Substitutions in a nanobody designed against a PqqD family protein

Target, a PqqD family protein from a Rhodospirillaceae bacterium: MQHGRLLRNFAQKNQRFIVSEKKTYSRNPAVTETDIDDELFLVEPESEEVFYMDTVSAGLWRLLEEPASFQDIISVYSAAFPDSDSKQIENDLRKALDDLLERGLALE

Starting nanobody: EVQLQASGGGLVQAGGSLRLSCAASRSISSIKLMGWYRQAPGKQRELVASISPRGRTLYPDSVKGRFAISRDNAENTVYLQMNSLKPEDTAVYYCNTQDGYLESFWGQGTQVTVSS

Modelled complex:
Amino acid sequence: MQHGRLLRNFAQKNQRFIVSEKKTYSRNPAVTETDIDDELFLVEPESEEVFYMDTVSAGLWRLLEEPASFQDIISVYSAAFPDSDSKQIENDLRKALDDLLERGLALE
Amino acid sequence: EVQLQASGGGLVQAGGSLRLSCAASRSISSIKLMGWYRQAPGKQRELVASISPRGRTLYPDSVKGRFAISRDNAENTVYLQMNSLKPEDTAVYYCNTQDGYLESFWGQGTQVTVSS
Repeated sequence: MQHGRLLRNFAQKNQRFIVSEKKTYSRNPAVTETDIDDELFLVEPESEEVFYMDTVSAGLWRLLEEPASFQDIISVYSAAFPDSDSKQIENDLRKALDDLLERGLALE
Repeated sequence: EVQLQASGGGLVQAGGSLRLSCAASRSISSIKLMGWYRQAPGKQRELVASISPRGRTLYPDSVKGRFAISRDNAENTVYLQMNSLKPEDTAVYYCNTQDGYLESFWGQGTQVTVSS
């Protein structure tokens, strides 16, 4: 586990678990995206930093083209991957959404 | 902990070339994105180049066609070939890596000065 990520996990424990089933989430509209050969890059406007999206995060970003609740997101992924463990899907999505929120790529 | 060591900066005349390199510590278990940013005095830091694990690259228009990023995944090393340098390329250049948790790690920077 990365040192900065581990420390942020301790200091950010409530952020990892603040993703609420009832809240809706959306893209930060100032973030720009670039898709190059099916690899997605996002540019965060305040820092001008580029972020590379893995498969789960890219799918989540695409779902957030329209505001969505965490339950909506889980439902879409579970339908898309019916043979996958539903608890694992939820855990992966919580991690991915928390990462997007922490970096300002997604908004509550 | 990630340690990034950037080198290859220096003083060069306009039209010249420089090659920057930056090696990341092998203690990193999953480097994803690697890249270069620069910051000139009195200006905001800006992207120069990014490269994905599969080698896909992103450049702003200001350097496209003149700069080329590459990476050696086995050595966790990223390179920036800078050609046709202009005085406006003068800046401190920082290498950057990003892991699977979108956490960024930054090098100390190397000065590039392009004289007319």

Numbering is sequential along each chain and follows no antibody scheme. The site centers on target strands bearing Ile36, Glu39, Phe41 and Glu48 through Met53, with helical residues Asp99 and Arg103 alongside. The nanobody meets it with its framework and all three binding loops, CDR1, CDR2 and CDR3. All structures and effects on binding are computed by a model, and none is measured. Each mutant derives from, and is compared with, the baseline, the best design to that point.

The first mutant changes binder arginine 54 to serine, glutamine 98 to glycine and glutamate 103 to arginine. Arg54 rests against target Glu39, Gln98 hydrogen-bonds to the backbone of target Val50 and Tyr52, and Glu103 grazes target Arg103. The mutant ranks far lower, and the model cannot place it reliably. Loss of the glutamine's bonds and charge repulsion are both plausible causes, but cannot be separated.

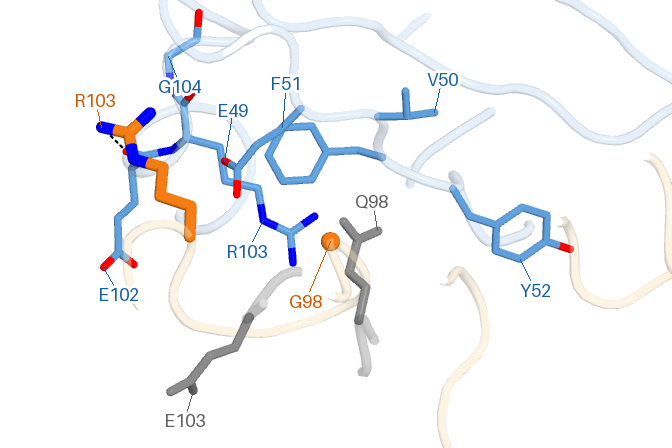
Binder glutamine 98 to glycine and glutamate 103 to arginine near target Val50, Tyr52 and Arg103, with old side chains gray, new ones orange and target residues blue. Throughout, dashed lines are the polar contacts of just the one model drawn; the description keeps to bonds found in a majority of the models.

In CDR2, arginine 56 to glycine is paired with threonine 57 to serine. Arg56 forms a salt bridge with target Asp37 and lies across Ile36, Glu39 and Phe41, whereas Thr57 only brushes Ile36. The pair is superior by the score and enters the baseline. Both new residues make little contact, but binder Leu58 now packs against target Ile36, and the backbone of binder Gly100 bonds to target Lys95. Smaller side chains may let the loop settle better, outweighing the lost salt bridge.

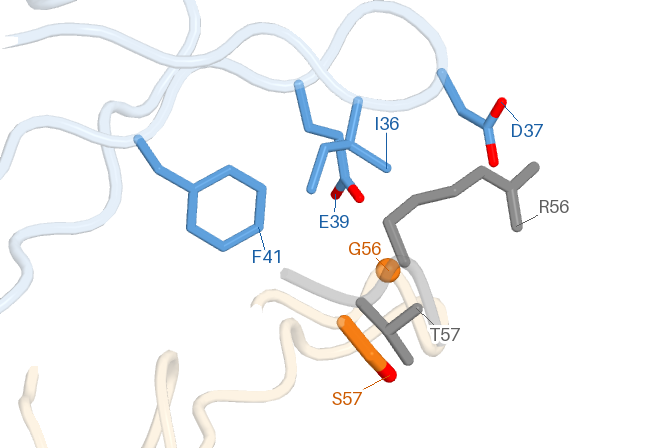
Binder arginine 56 to glycine and threonine 57 to serine, with target Ile36, Asp37, Glu39 and Phe41.

Glycine 100 to tyrosine alters the CDR3 residue that makes this backbone bond to target Lys95. The mutant ranks lower. The bond disappears and the ring scarcely reaches target Asp99, suggesting that the added bulk disturbs the loop and offers little in return.

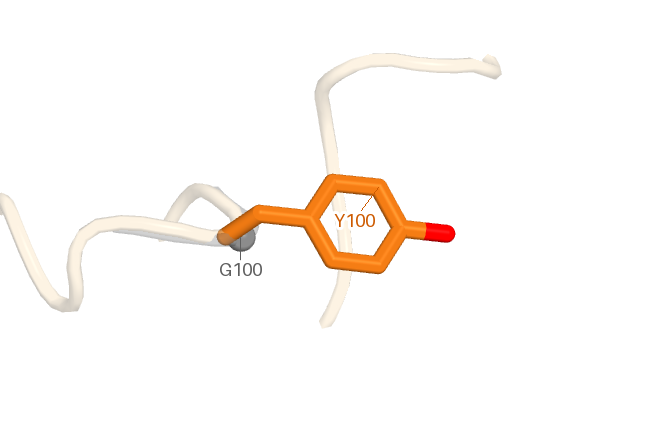
Binder glycine 100 to tyrosine, with no target residue near enough to draw.

Serine 104 to asparagine replaces a CDR3 side chain hydrogen-bonded to target Glu49. This mutant ranks higher and becomes the baseline. Asn104 bonds to the same glutamate, so the contacts do not explain the gain, although the longer amide may reach it with better geometry.

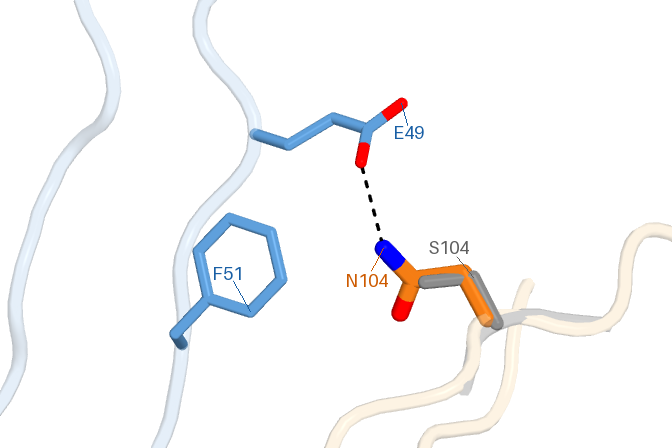
Binder serine 104 to asparagine beside target Glu49 and Phe51, with the earlier binder superposed on the new pose.

Binder Tyr101, in CDR3, leans on target Lys95 and bonds through its backbone to target Arg103. Changing tyrosine 101 to leucine gives a design far inferior by the score. The leucine keeps the backbone bond and packs among target Phe51, Met53, Asp99 and Leu100. Meanwhile binder Leu33, Gln44 and Ser50 lose contacts with target Phe51, Glu46 and Val50, respectively. Burying the leucine appears to shift the nanobody at the expense of the wider interface.

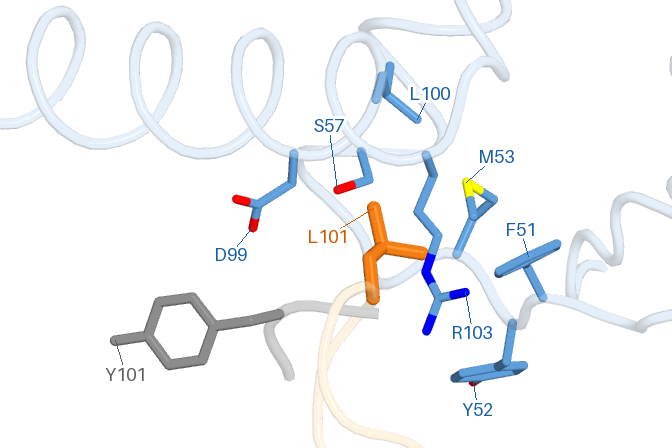
Binder tyrosine 101 to leucine, with target Phe51, Met53, Asp99, Leu100 and Arg103.

The next mutant combines binder leucine 58 to phenylalanine with tyrosine 101 to phenylalanine. Leu58 sits against target Thr34, Ile36 and Val50, and Tyr101 against target Lys95. It ranks much lower, with no dependable pose. A rigid ring may fit poorly at position 58, though removal of the tyrosine hydroxyl could also contribute.

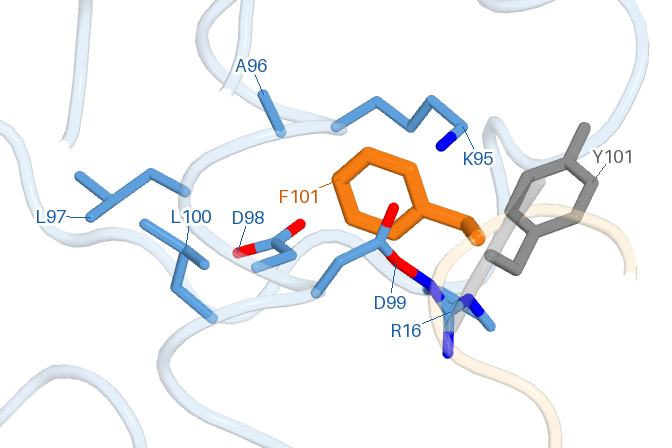
Binder tyrosine 101 to phenylalanine, superposed on the baseline pose near target Lys95 and Asp99.

Binder glycine 56 to serine is tested with tyrosine 101 to methionine. Gly56 skims target Ile36, Glu39 and Phe41, while Tyr101 contacts target Lys95 and Arg103. By the score, the result is greatly inferior. Ser56 gains packing and a hydrogen bond to target Glu39, but Met101 packs only against target Asp99. Binder Gly100, Leu102 and Asn104 lose contacts with target Lys95, Met53 and Glu49, respectively, which suggests that CDR3 is displaced.

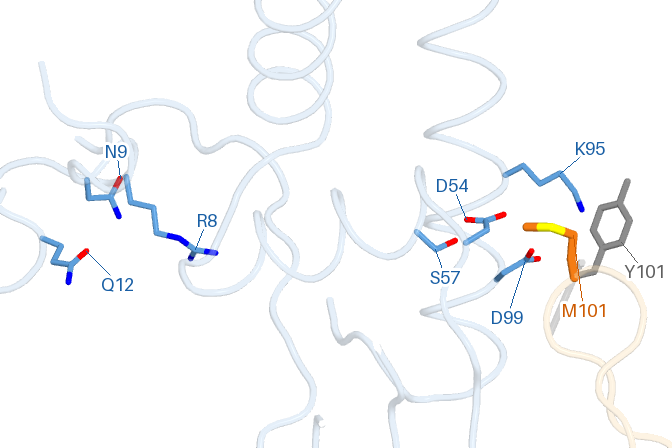
Binder tyrosine 101 to methionine, with target Lys95 and Asp99.

Another mutant carries binder serine 50 to lysine, proline 53 to glycine and leucine 102 to phenylalanine. Ser50 touches target Val50, Pro53 rests on target Tyr52, and Leu102 nestles among target Phe51, Met53, Asp99 and Arg103. It ranks far below the baseline, and its placement is uncertain. Two larger side chains may crowd the interface while glycine loosens CDR2, but no single cause is identifiable.

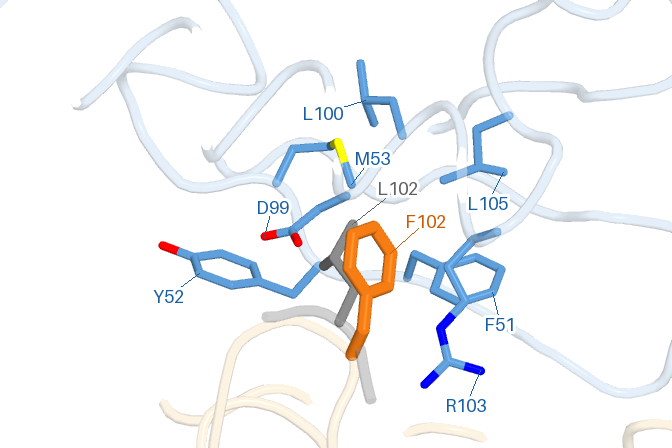
Binder leucine 102 to phenylalanine, with target Phe51, Met53, Asp99 and Arg103.

Tyrosine 101 to tryptophan enlarges the binder ring next to target Lys95. The mutant is far inferior by the score. The indole lies against target Met53, Ser57, Ala96, Asp99 and Leu100, and binder Lys32 gains a salt bridge to target Asp54. However, binder Gln98 loses its hold on target Val50 and Phe51, and binder Gly100 its bond to target Lys95. As with leucine, hydrophobic packing here seems to pull other residues out of position.

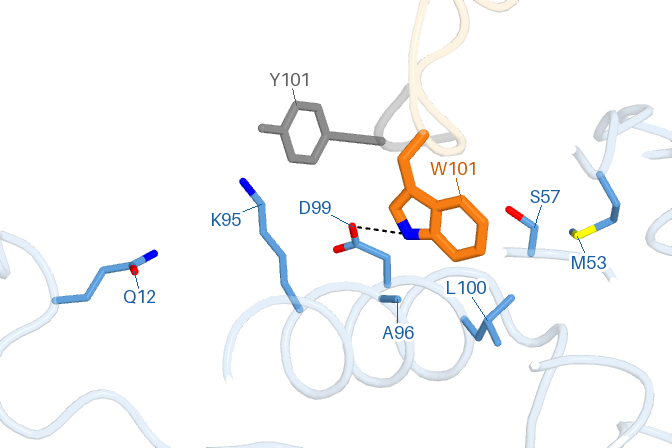
Binder tyrosine 101 to tryptophan, with target Met53, Ser57, Ala96, Asp99 and Leu100.

Binder proline 53 to methionine, leucine 58 to glutamine and tyrosine 101 to lysine are introduced together. The original residues pack, in turn, against target Tyr52, the patch around target Ile36, and target Lys95. The combination ranks much lower and yields no trustworthy complex. It removes a loop constraint, makes a hydrophobic contact polar and may bring like charges together, any of which could be responsible.

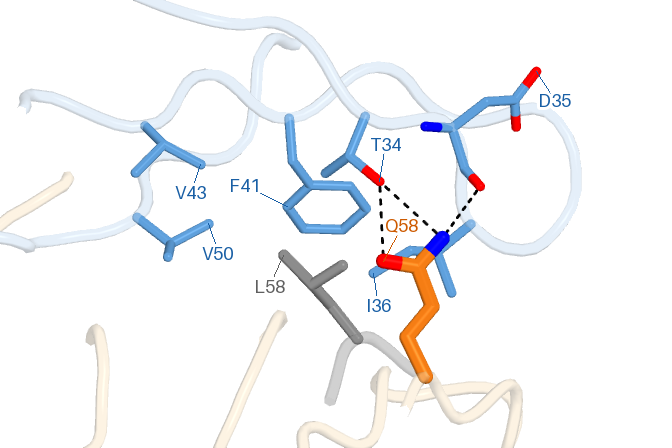
Binder leucine 58 to glutamine, with target Thr34, Ile36, Phe41 and Val50.

Binder serine 52 to histidine accompanies tyrosine 101 to phenylalanine. Ser52, in CDR2, hydrogen-bonds to target Glu39 and fits against Phe41 and Tyr52, while Tyr101 flanks target Lys95. The score places this mutant far lower, and the model leaves its pose unresolved. Histidine may be too large for the serine's space, but the effect of Phe101 is again not isolated.

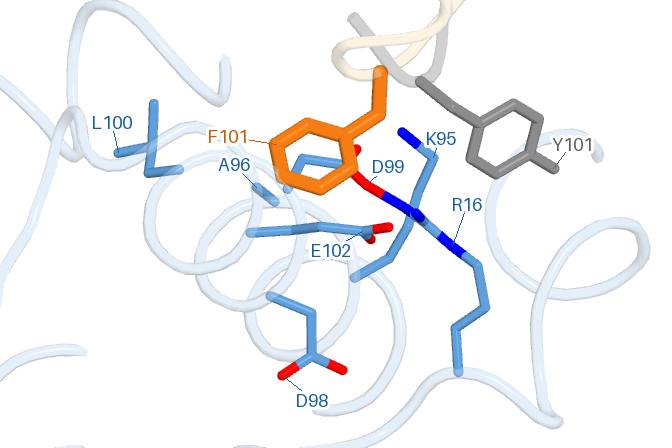
Binder tyrosine 101 to phenylalanine, overlaid on the baseline pose beside target Lys95, Ala96 and Asp99.

Within CDR3, aspartate 99 to asparagine, glycine 100 to serine and tyrosine 101 to histidine are combined. Binder Asp99 has no persistent target contact, Gly100 bonds to target Lys95, and Tyr101 contacts target Lys95 and Arg103. This mutant is superior by the score, and all three substitutions are carried forward. His101 packs against and hydrogen-bonds to target Asp99, which Ser100 only grazes, and Asn99 remains free. The earlier contacts of this segment are lost, as are those of binder Leu58 with target Thr34 and binder Trp106 with target Glu49. A compact polar ring plausibly suits the target carboxylate, although credit belongs to the set.

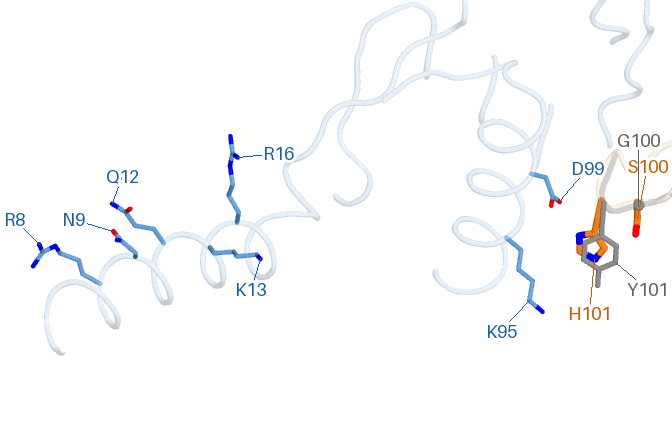
Binder tyrosine 101 to histidine and glycine 100 to serine, with target Lys95 and Asp99.

Serine 52 to phenylalanine replaces the binder hydroxyl that bonds to target Glu39 beside Phe41 and Tyr52. The mutant ranks far lower. The ring packs against target Ile36 and Phe41, but the hydrogen bond is gone, and binder Leu33, Ser50 and Pro53 lose contact with target Phe41, Val50 and Tyr52, respectively. Together with the histidine mutant, this suggests that the position needs a small side chain.

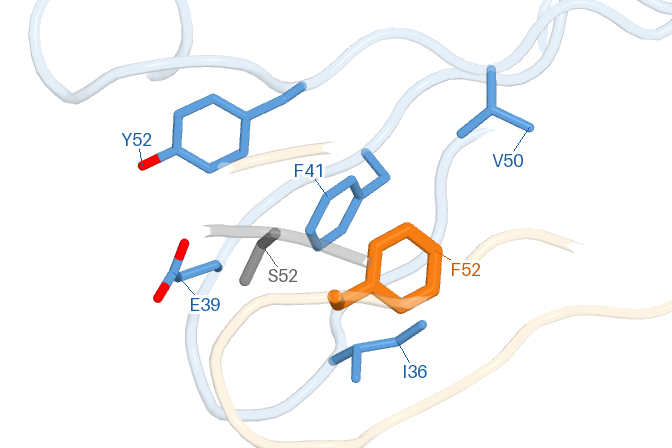
Binder serine 52 to phenylalanine, with target Ile36, Glu39, Phe41 and Tyr52.

Serine 50 to aspartate puts a charge on the binder residue touching target Val50. The ranking is essentially unchanged, and the baseline keeps serine. Asp50 preserves the contact, though binder Leu33 leaves target Phe51 and binder Leu47 loses a backbone bond to target Glu48. A short side chain seems to be tolerated here even when charged.

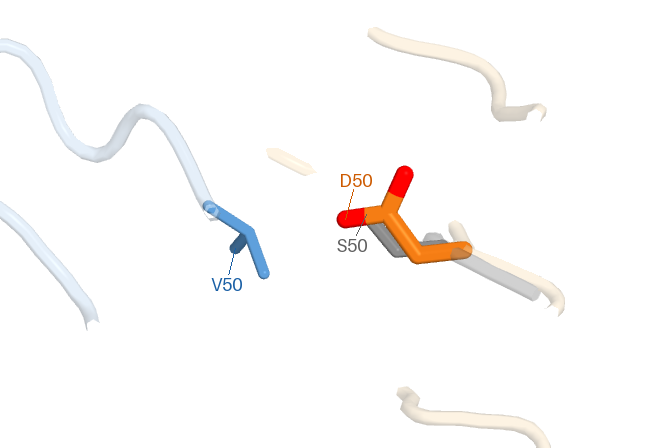
Binder serine 50 to aspartate, next to target Val50.

In CDR2, proline 53 to glutamate is joined by leucine 58 to arginine. Pro53 lies on target Tyr52, and Leu58 on target Ile36 and Val50. The pair is much inferior by the score. Glu53 finds no stable partner, Arg58 retains only Ile36, and binder Leu33, Leu47 and Ser50 also lose contacts. Charged side chains are probably poor replacements on this nonpolar surface.

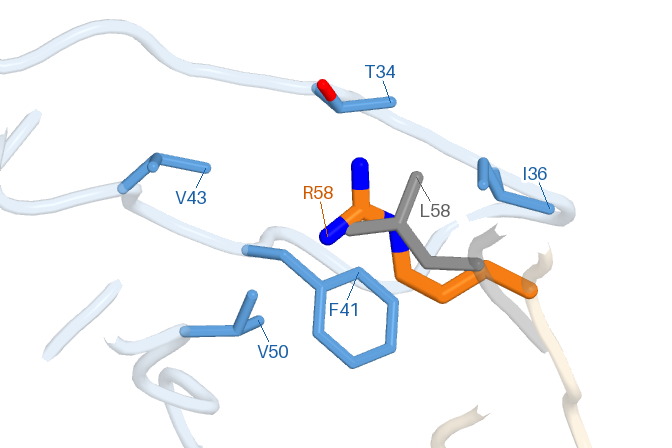
Binder leucine 58 to arginine, with target Ile36, Phe41 and Val50.

Binder lysine 32 to arginine, leucine 33 to isoleucine and serine 50 to asparagine make up the next mutant. In CDR1, Lys32 touches target Tyr52 and Leu33 spans target Phe41, Val50, Phe51 and Tyr52; Ser50 meets target Val50. It ranks far lower. Arg32 disengages, Ile33 keeps only Phe41 and Tyr52, and Asn50 still touches Val50. New contacts from binder Ser100 and His101 to target Lys95 do not compensate. Branching closer to the backbone may keep isoleucine from filling the leucine's space.

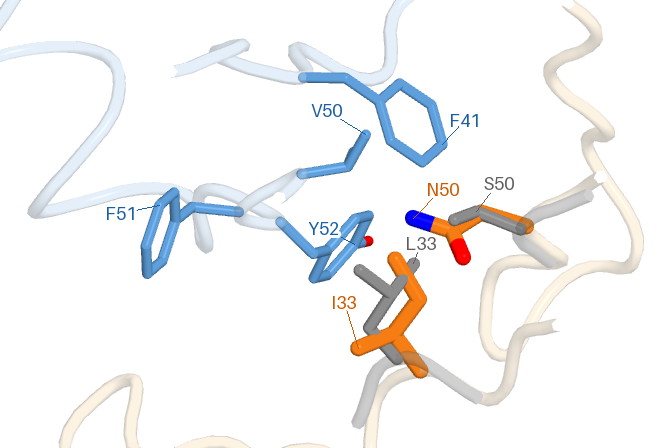
Binder leucine 33 to isoleucine and serine 50 to asparagine, with target Phe41, Val50, Phe51 and Tyr52.

Binder leucine 33 to asparagine is combined with arginine 54 to glycine and serine 57 to lysine. Leu33 covers the same hydrophobic patch, Arg54 forms a salt bridge with target Glu39, and Ser57 brushes target Ile36. The mutant is inferior by the score. Asn33 packs only against target Tyr52, Gly54 cannot make the salt bridge, and Lys57 adds little. Reduced packing and the lost charge pair may both contribute.

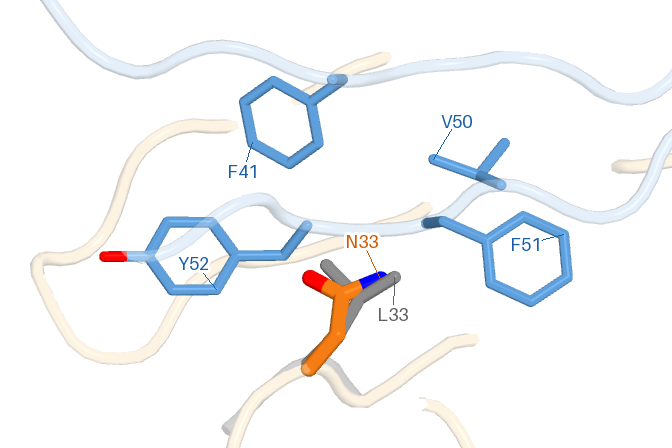
Binder leucine 33 to asparagine, with target Phe41, Val50, Phe51 and Tyr52.

Glutamine 98 to arginine alters the CDR3 residue that bonds to the backbone of target Val50 and Tyr52 and lies against Phe51. This mutant ranks lower. Arg98 keeps the Val50 and Phe51 contacts and adds a salt bridge to target Glu49, but loses the Tyr52 bond and approaches the like charge of target Arg103. A neutral amide, which both donates and accepts hydrogen bonds, probably suits this strand edge better.

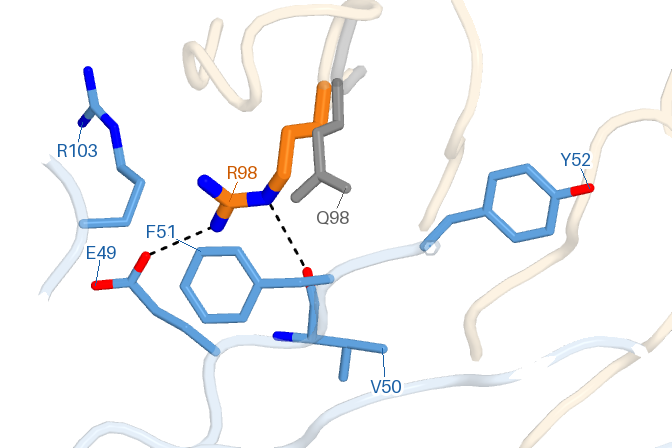
Binder glutamine 98 to arginine, with target Glu49, Val50, Tyr52 and Arg103.

The best design carries arginine 56 to glycine, threonine 57 to serine, aspartate 99 to asparagine, glycine 100 to serine, tyrosine 101 to histidine and serine 104 to asparagine. It ranks far higher than the starting nanobody, and its interface is predicted with confidence.

Final nanobody: EVQLQASGGGLVQAGGSLRLSCAASRSISSIKLMGWYRQAPGKQRELVASISPRGGSLYPDSVKGRFAISRDNAENTVYLQMNSLKPEDTAVYYCNTQNSHLENFWGQGTQVTVSS

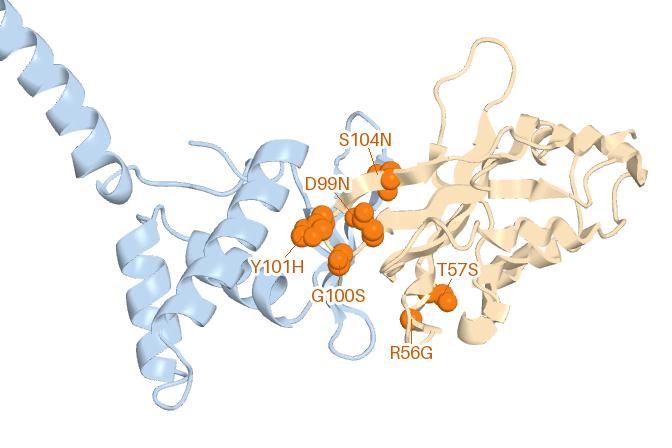
The whole final complex, with the target pale blue, the binder pale orange and side chains that differ from the start as orange spheres.

For this target, the predictions favor closely fitted nonpolar residues over the strands: binder Leu33 on target Phe41 and Val50 through Tyr52, binder Pro53 on target Tyr52, and binder Leu58 on target Ile36 and Val50. Binder Leu102 similarly covers target Phe51 and Met53. Support for these residues comes from modelled contacts and from mutants with several substitutions. The exposed backbone of target Val50 and Tyr52 is best served by the amide of binder Gln98.

Around this core, the predictions favor polar partners for the target's acids: a small binder Ser52 and a positive Arg54 at Glu39, binder Asn104 and framework Arg45 at Glu49, and binder His101, accompanied by Asn99 and Ser100, at Asp99. Small residues at binder positions 56 and 57 are favored as a pair. They disfavor rings at binder position 52, tyrosine at 100, arginine at 98, and leucine or tryptophan at 101. Added packing or an extra salt bridge is not expected to strengthen binding when it displaces the contacts along the target's strands.